# A nanobody against the nitrite reductase small subunit

The target is the small subunit of nitrite reductase (NADH) from Actinomycetota.

Target sequence: MTRWTVVCRYDDLIPERGVAALVDGEAVAVFRTHDGVLHALSNTDPFSEASVLSRGIVGDRDGAPTVASPIYKQRFDLRTGTCLDDPDVAVARYPVRVTDGIVEVGGA

Starting nanobody: QLQLVESGGGLVQAGGSMRLSCAASGSISGPPAGWHRQAPGKQRELVAAIFGDEIIHDDSVKGRFTISRDNTKNTVYLQMNSLKVEDTAVYYCARADLSGRRKLYWGQGTQVTVSS

Computed backbone of the complex, before any changes:
């Protein structure tokens, strides 16, 4: 059973930037990459132990979109939540969709 | 092998000041650095971090704690002023190596106890 939370309008998202939203009491980072695709991950960076991933630097590794934590710079694959710098670490990935121009995030 | 050594902890009265130091015993490239703390019965949390020219402090310590570093001594500091009983915790230094895999190194921790 998936509950969808309204976050913002799609056109309000800045390419290559993230925003934070509360989804069922959990902080979730939503990113719009340059190609217009949306990704949603837990906002909690397991290395810094802080809710900061929405402030991270969006980048790319071999065509895969990534975000680097602003603190210790570990990189996470935006599609899967897996950490490129430590194979035993991942952050939760959340479903995200656009309906009539509105961005919605589902529970993980 | 990189080692981080914290010093400066101990017992202090509320309202007092204390400075923690974290010295690295090896070379580390591009060094983000942070101080974390773990109070009894709580999860470890970020207190302050310095990375490039940017500094972040947890809201609970803003205006009271200041992170700084001396790159010539490969040392990171946490100046703690106006200490409160709720600041009582084990404080850990962490540093990231930006070469290759971005591994996070931790110190063994130093106890800070603030008495009323």
């Amino acid at each position: 059973m998936t509950r969808w939370t309204v976050v913002c309008r799609y056109d309000d998202l800045i390419p290559e930037r993230g925003v934070a939203a509360l989804v069922d009491g959990e902080a979730v980072a939503v990113f719009r990459t340059h190609d217009g695709v949306l990704h949603a991950l837990s906002n909690t960076d397991p290395f810094s132990e802080a809710s900061v991933l929405s402030r991270g630097i969006v980048g790319d590794r071999d065509g895969a979109p990534t975000v680097a934590s602003p603190i210790y710079k570990q990189r996470f694959d935006l599609r899967t939540g897996t950490c490129l710098d430590d194979p035993d670490v991942a952050v939760a990935r959340y479903p995200v969709r656009v309906t009539d121009g509105i961005v919605e995030v589902g529970g993980a | 092998q990189l080692q981080l050594v914290e010093s400066g902890g101990g017992l202090v009265q509320a309202g007092g000041s204390m400075r923690l130091s974290c010295a690295a015993s090896g070379s580390i490239s591009g060094p983000p650095a942070g101080w974390h703390r773990q109070a009894p019965g709580k999860q470890r949390e970020l207190v302050a971090a310095i990375f490039g020219d940017e500094i972040i402090h947890d809201d609970s310590v803003k205006g009271r704690f200041t992170i700084s570093r001396d790159n010539t001594k490969n040392t990171v500091y946490l100046q703690m002023n106006s200490l409160k009983v709720e600041d009582t915790a084990v404080y850990y230094c962490a540093r990231a190596d930006l070469s290759g895999r971005r591994k996070l190194y931790w110190g063994q921790g130093t106890q800070v106890t603030v008495s009323s």

All structures here are predictions, and every effect on binding is computed from them rather than measured.

## CDR3 and the target's K73–R75 strand

The first variant combines F51R in CDR2 with G100R and R102K in CDR3 (numbering is sequential along each chain). When these edits are applied, predicted binding stays about the same.

None of the original residues holds a steady contact. Now the nanobody's R51 rests on target P70 and hydrogen-bonds to its backbone, while K102 lies along target K73 and Q74 and forms a salt bridge with D85. R100 finds no partner. K102 also approaches the target's positive R75, which may offset some of the gain. The starting nanobody remains the best design so far.

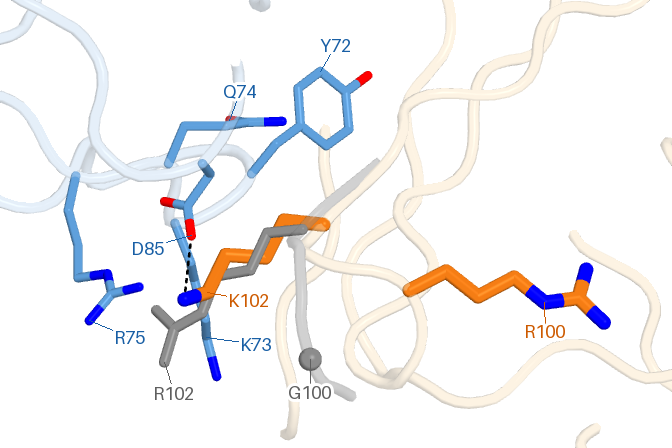
R102K and G100R near target K73, Q74, R75 and D85, with old side chains in gray, new ones in orange and target residues in blue. Only one of the repeated predictions is pictured each time, with dashes for its possible hydrogen bonds; a bond that most other predictions lack is treated as absent in the text.

The next variant carries R102N alone. The predicted consequence is weakened binding. With a short, neutral amide in place of the long cation, the nanobody cannot be placed reliably on the target. Since R102 has no steady contact in the starting design, the contacts do not explain the loss. The edit is dropped.

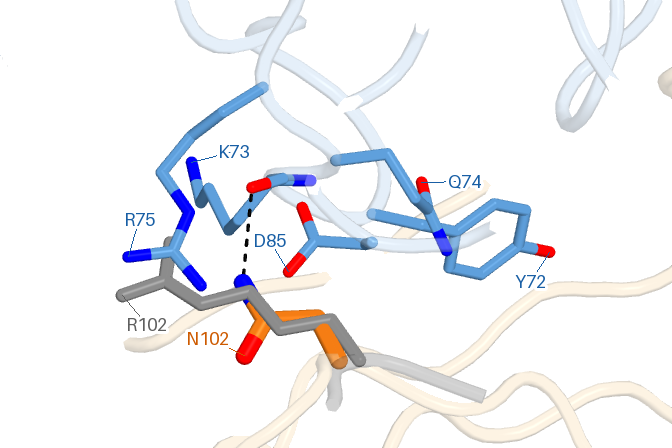
R102N beside target Y72 through R75 and D85.

## Positions in CDR2 and CDR1

Relative to the best design so far, A49S in CDR2 improves predicted binding. Alanine has no steady contact here, and serine only grazes target I71. More happens elsewhere: the nanobody's L46 settles against target I71, E54 forms a salt bridge with target K73, and R102 meets target Q74. The small hydroxyl may therefore act indirectly, by shifting how the binding face sits. A49S is carried forward.

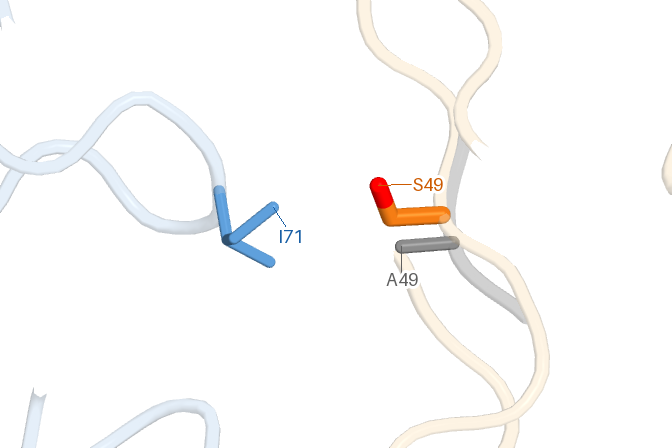
A49S next to target I71.

When P31S is applied in CDR1, binding is expected to strengthen. Neither residue makes steady contact with the target, so no direct interaction accounts for this. Proline restricts the backbone, and serine might let the loop adjust, but that is conjecture. P31S joins A49S in the best design so far.

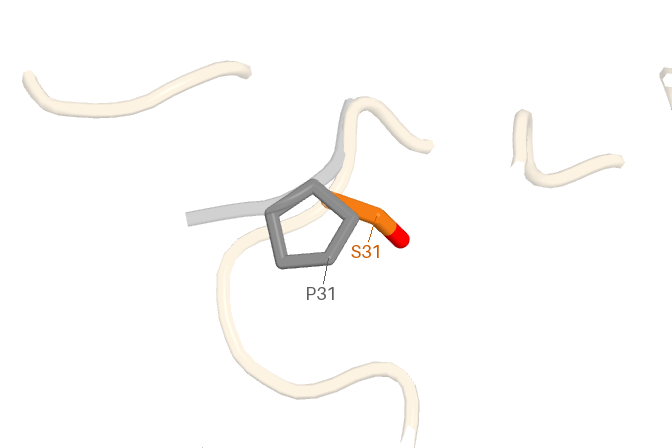
P31S, with no target residue close enough to be drawn.

## Around the target's I71, K73 and D85

R102N is now made on this new background. The predicted consequence is preserved binding. Here the nanobody's R102 lies across target K73, Q74, R75 and D85. It hydrogen-bonds to the backbone of K73, and its own backbone bonds to Q74.

Asparagine keeps those hydrogen bonds and covers less surface, but it removes the positive charge beside target R75. The nanobody's R101 also comes to rest on target D85. These changes plausibly cancel, and arginine stays.

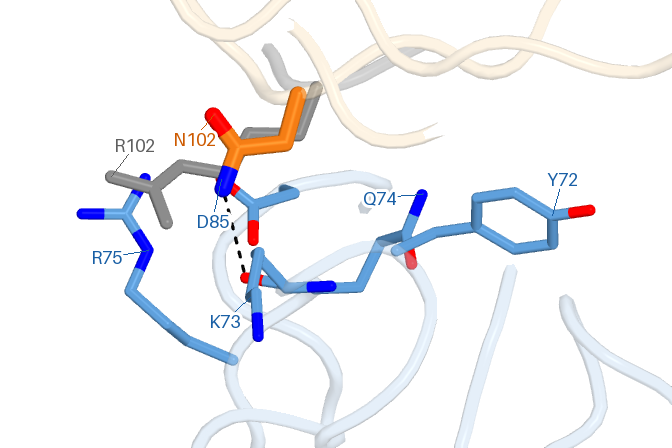
R102N among target K73, Q74, R75 and D85.

S49A restores the original alanine in CDR2, and does essentially nothing to predicted binding. The modelled nanobody docks differently, however: serine brushes target I71, whereas alanine brushes target T80. The comparison is thus between two arrangements, and it suggests that serine's advantage depends on the surrounding sequence. S49 is retained.

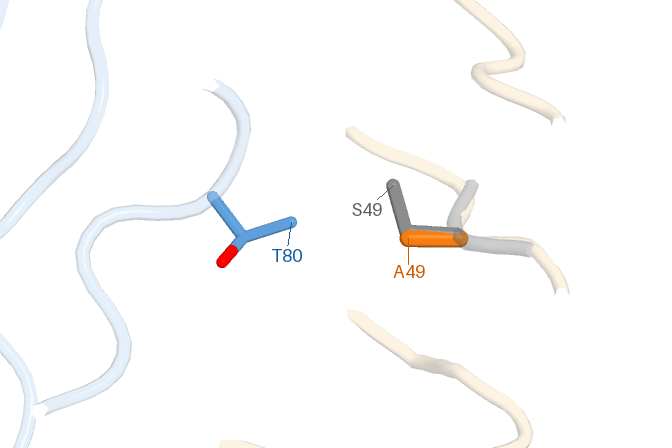
S49A near target T80, with the old binder laid onto the new pose.

With L98R in CDR3, binding is expected to weaken. Leucine lies against target K73, whose side chain offers a hydrocarbon stem beneath its charged tip. Arginine holds no steady contact, and the nanobody's R102 also slips off target R75. A nonpolar neighbor probably suits that lysine better than another positive charge does. L98 stays.

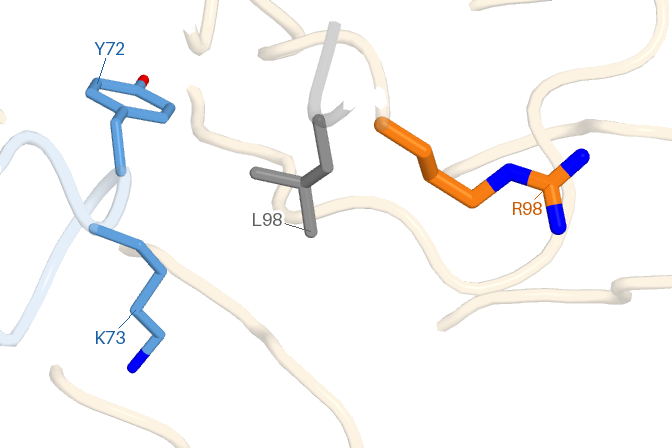
L98R beside target Y72 and K73.

## The CDRs along the target's F47, Y72 and K73

The next variant combines I56V in CDR2 with R101H and L104F in CDR3. The predicted consequence is strengthened binding. Isoleucine only skims target P70 and I71, while the smaller valine nestles against I71. H101, like the arginine before it, is marginal, just reaching target D85. F104 keeps leucine's partners, target F47 and Y72, and offers these aromatic rings a ring of its own.

In the nanobody's framework, L46 gains contact with target S48 and W106 with target E49. Meanwhile R102 gives up its packing against target K73 and its backbone hydrogen bond to Q74. A closer hydrophobic fit is a reasonable explanation, though no single edit can take the credit. All three are carried forward.

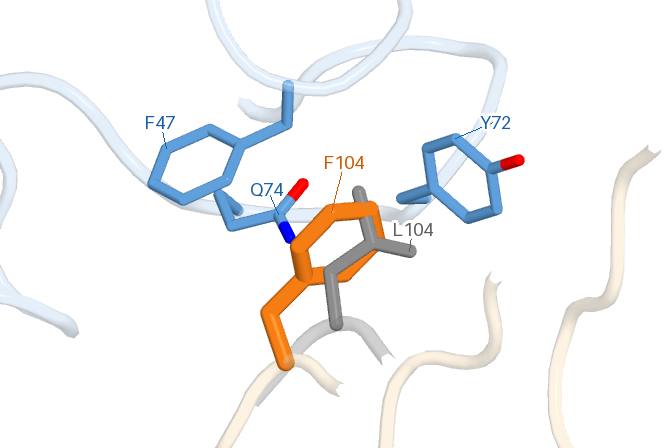
L104F with target F47, Y72 and Q74.

Relative to the best design so far, the CDR3 edits L98I, R102Y and F104I greatly reduce predicted binding. I98 only grazes target Y72 and K73, and I104 keeps target Y72 but loses F47. Y102 hydrogen-bonds to target Q74 and the Y72 backbone, yet cannot replace the salt bridge that arginine now makes with target D85. The nanobody's H36 and R44 also lose their hydrogen bond and salt bridge to target E49, so the disturbance seems to spread into the framework. The edits are dropped.

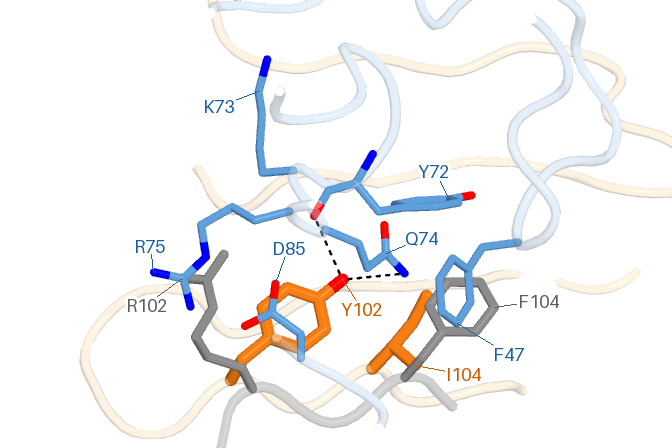
R102Y and F104I facing target F47, Y72, Q74 and D85.

When A94G, A96L and L98D are applied in CDR3, binding is expected to weaken sharply. In the best design so far, both alanines sit against target Y72, and L98 against target K73. The variant has no dependable docked structure. Glycine may leave a gap by the tyrosine, leucine may crowd it, and aspartate gives up nonpolar surface despite its attractive charge for lysine. These effects cannot be separated, and none of the edits is kept.

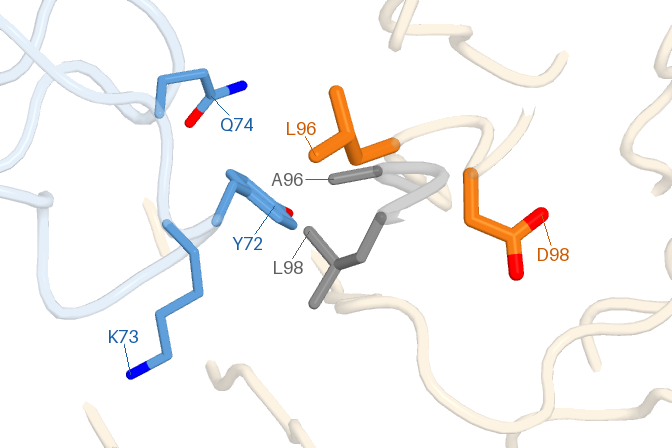
A96L and L98D near target Y72, K73 and Q74.

Next come F51M and E54A in CDR2, with R102T in CDR3. The predicted consequence is much weaker binding. Before the edits, the nanobody's F51 leans on target K73, E54 pairs with that lysine's charge, and R102 pairs with target D85. The variant yields no trustworthy complex. Removing the ring and both charges together is a likely cause, and the original residues stay.

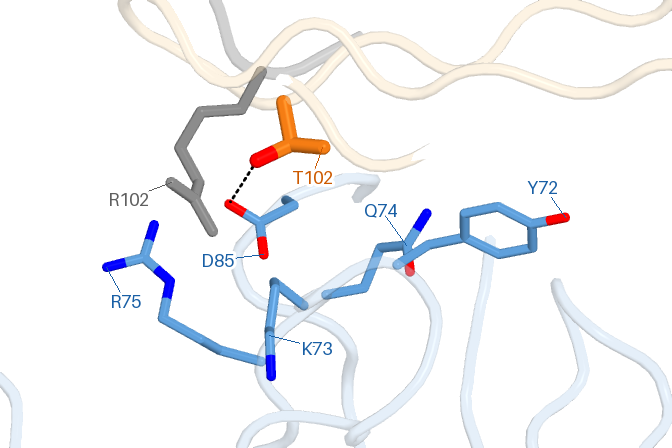
R102T alongside target K73, R75 and D85.

The variant with G34M in CDR1, S49Y in CDR2 and A94G in CDR3 cuts predicted binding severely. All three original residues are small: G34 hydrogen-bonds to target Y72 through its backbone, A94 touches the same tyrosine, and S49 skims target I71. Methionine and tyrosine may be too bulky for so close an approach, although the variant's placement is too uncertain to show this. It is set aside.

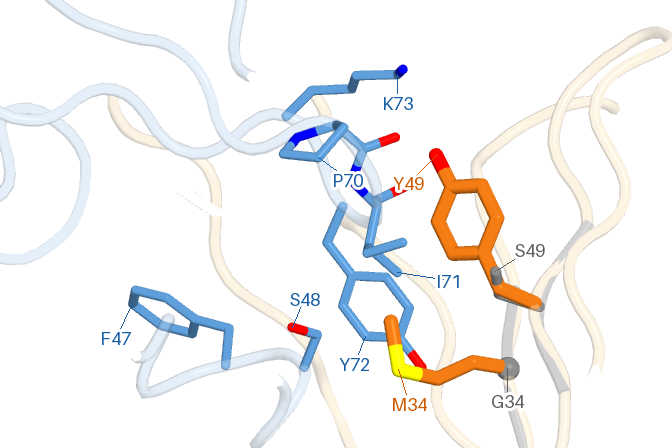
S49Y and G34M near target S48, I71 and Y72, with the variant laid onto the earlier design's pose.

When S49T and F51S in CDR2 are applied with R102L in CDR3, binding is expected to fall steeply. T49 makes fuller contact than serine, reaching target I71 and Y72. However, S51 has only glancing contact with target I71 and K73, and L102 rests on target D85 with no charge to pair with it. The nanobody also loses G34's hydrogen bond to target Y72 and L46's contact with target S48. These losses appear to outweigh the extra packing, and the edits are dropped.

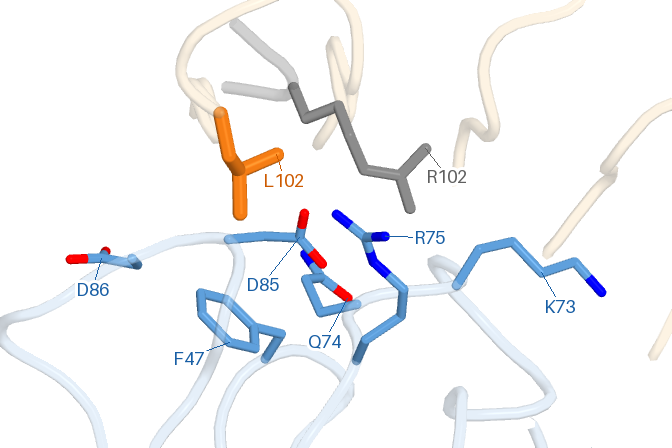
R102L with target K73, R75, D85 and D86.

The next variant joins P32F in CDR1 to R102W and F104M in CDR3. The predicted consequence is a large loss of binding. The nanobody's P32 and F104 both lie against target Y72 beforehand, with F104 also meeting target F47, and no reliable arrangement emerges afterward. Added bulk at 32 and 102, the missing ring at 104 and the lost charge opposite target D85 could each contribute. The best design so far is unchanged.

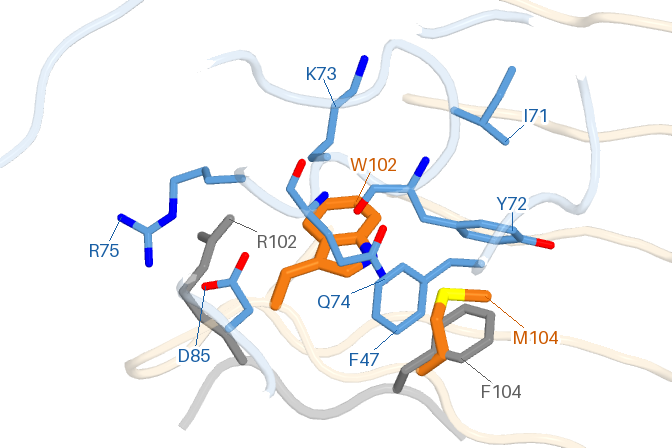
R102W and F104M near target F47, Y72, R75 and D85, with the variant laid onto the earlier design's pose.

Together, A33V in CDR1, E54D in CDR2 and F104Y in CDR3 greatly reduce predicted binding. Each is chemically conservative, yet the variant cannot be docked with confidence. Valine adds bulk where alanine just reaches target Y72, aspartate may be too short for the salt bridge with target K73, and tyrosine brings a hydroxyl to the contact with target F47 and Y72. Which matters most is unresolved, and none is kept.

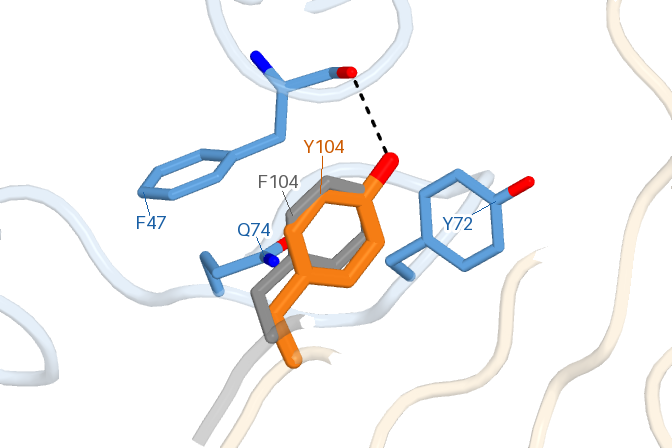
F104Y beside target F47, Y72 and Q74.

## Individual positions facing the target's Y72 and D85

When G34N alone is applied in CDR1, binding is expected to weaken drastically. Glycine's backbone hydrogen-bonds to target Y72, while the asparagine variant has no credible placement. The likely reading is that this position has little room for a side chain, or needs glycine's backbone freedom. Either would also fit the variant containing G34M. G34 stays.

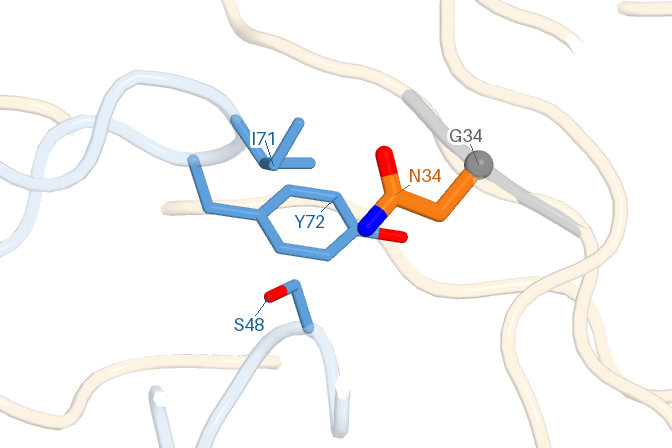
G34N near target S48, I71 and Y72, with the variant laid onto the earlier design's pose.

R102N is made again, now alongside V56, H101 and F104. The predicted consequence is weakened binding. Asparagine touches and hydrogen-bonds to target D85, but lacks arginine's salt bridge there, its hydrogen bond to the target's K73 backbone and its contact with R75. On the background that tolerates this edit, arginine has no such salt bridge and asparagine keeps the K73 bond, which may explain the difference. R102 stays.

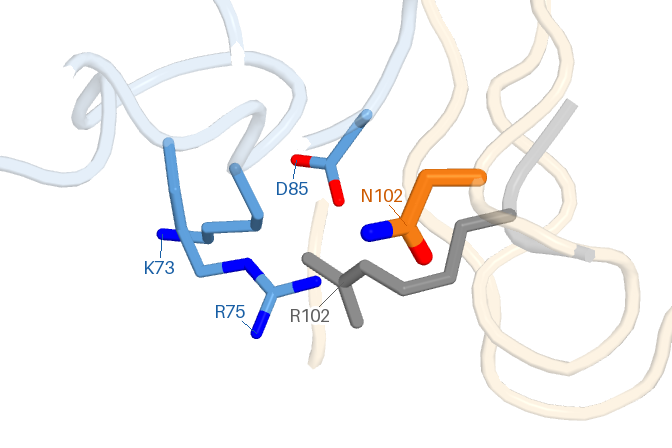
R102N with target K73, R75 and D85.

Relative to the best design so far, A94M in CDR3 lowers predicted binding by a wide margin. Methionine still touches target Y72, but the nanobody's G34 loses its hydrogen bond to that tyrosine and A96 loses its packing there. F104 shifts from target F47 toward Q74 and D85. The longer side chain seems to act as a wedge, keeping its own contact while displacing others. A94 stays.

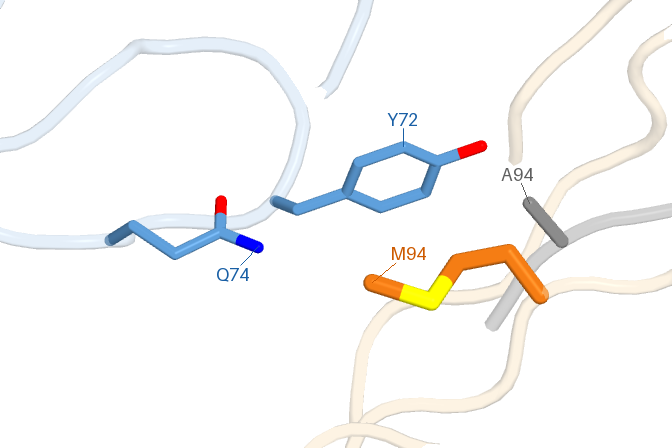
A94M next to target Y72 and Q74.

## The whole interface

The best design overall carries P31S, A49S, I56V, R101H and L104F. It is predicted to bind far better than the starting nanobody, and its interface is modelled with confidence.

Final nanobody: QLQLVESGGGLVQAGGSMRLSCAASGSISGSPAGWHRQAPGKQRELVASIFGDEIVHDDSVKGRFTISRDNTKNTVYLQMNSLKVEDTAVYYCARADLSGHRKFYWGQGTQVTVSS

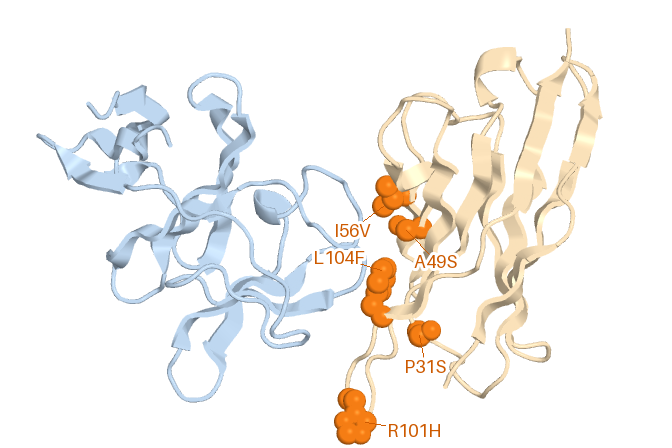
The final complex, with the target in pale blue, the nanobody in pale orange and side chains that differ from the start as orange spheres.

The predictions favor a close fit around target Y72. The nanobody supplies it with glycine at 34, alanines at 94 and 96, proline at 32, and a phenylalanine at 104 that also reaches target F47. Nearby, its nonpolar L46 and V56 cover target I71.

The target's charged residues call for both packing and polar partners. Target K73 is met by hydrophobic F51 and L98 and by acidic E54. Target D85 pairs with arginine at 102, which is favored in the final design despite the like charge of target R75. Target E49 is held by the framework's H36, R44 and W106, though no variant edits these directly.

The clearest things to avoid, according to the single-edit predictions, are added bulk at 34 or 94, a positive charge at 98, and a short, neutral residue at 102 once the salt bridge is in place. The preferences at 32, 51, 54, 56, 96 and 104 are less certain, because they rest on modelled contacts and combined edits.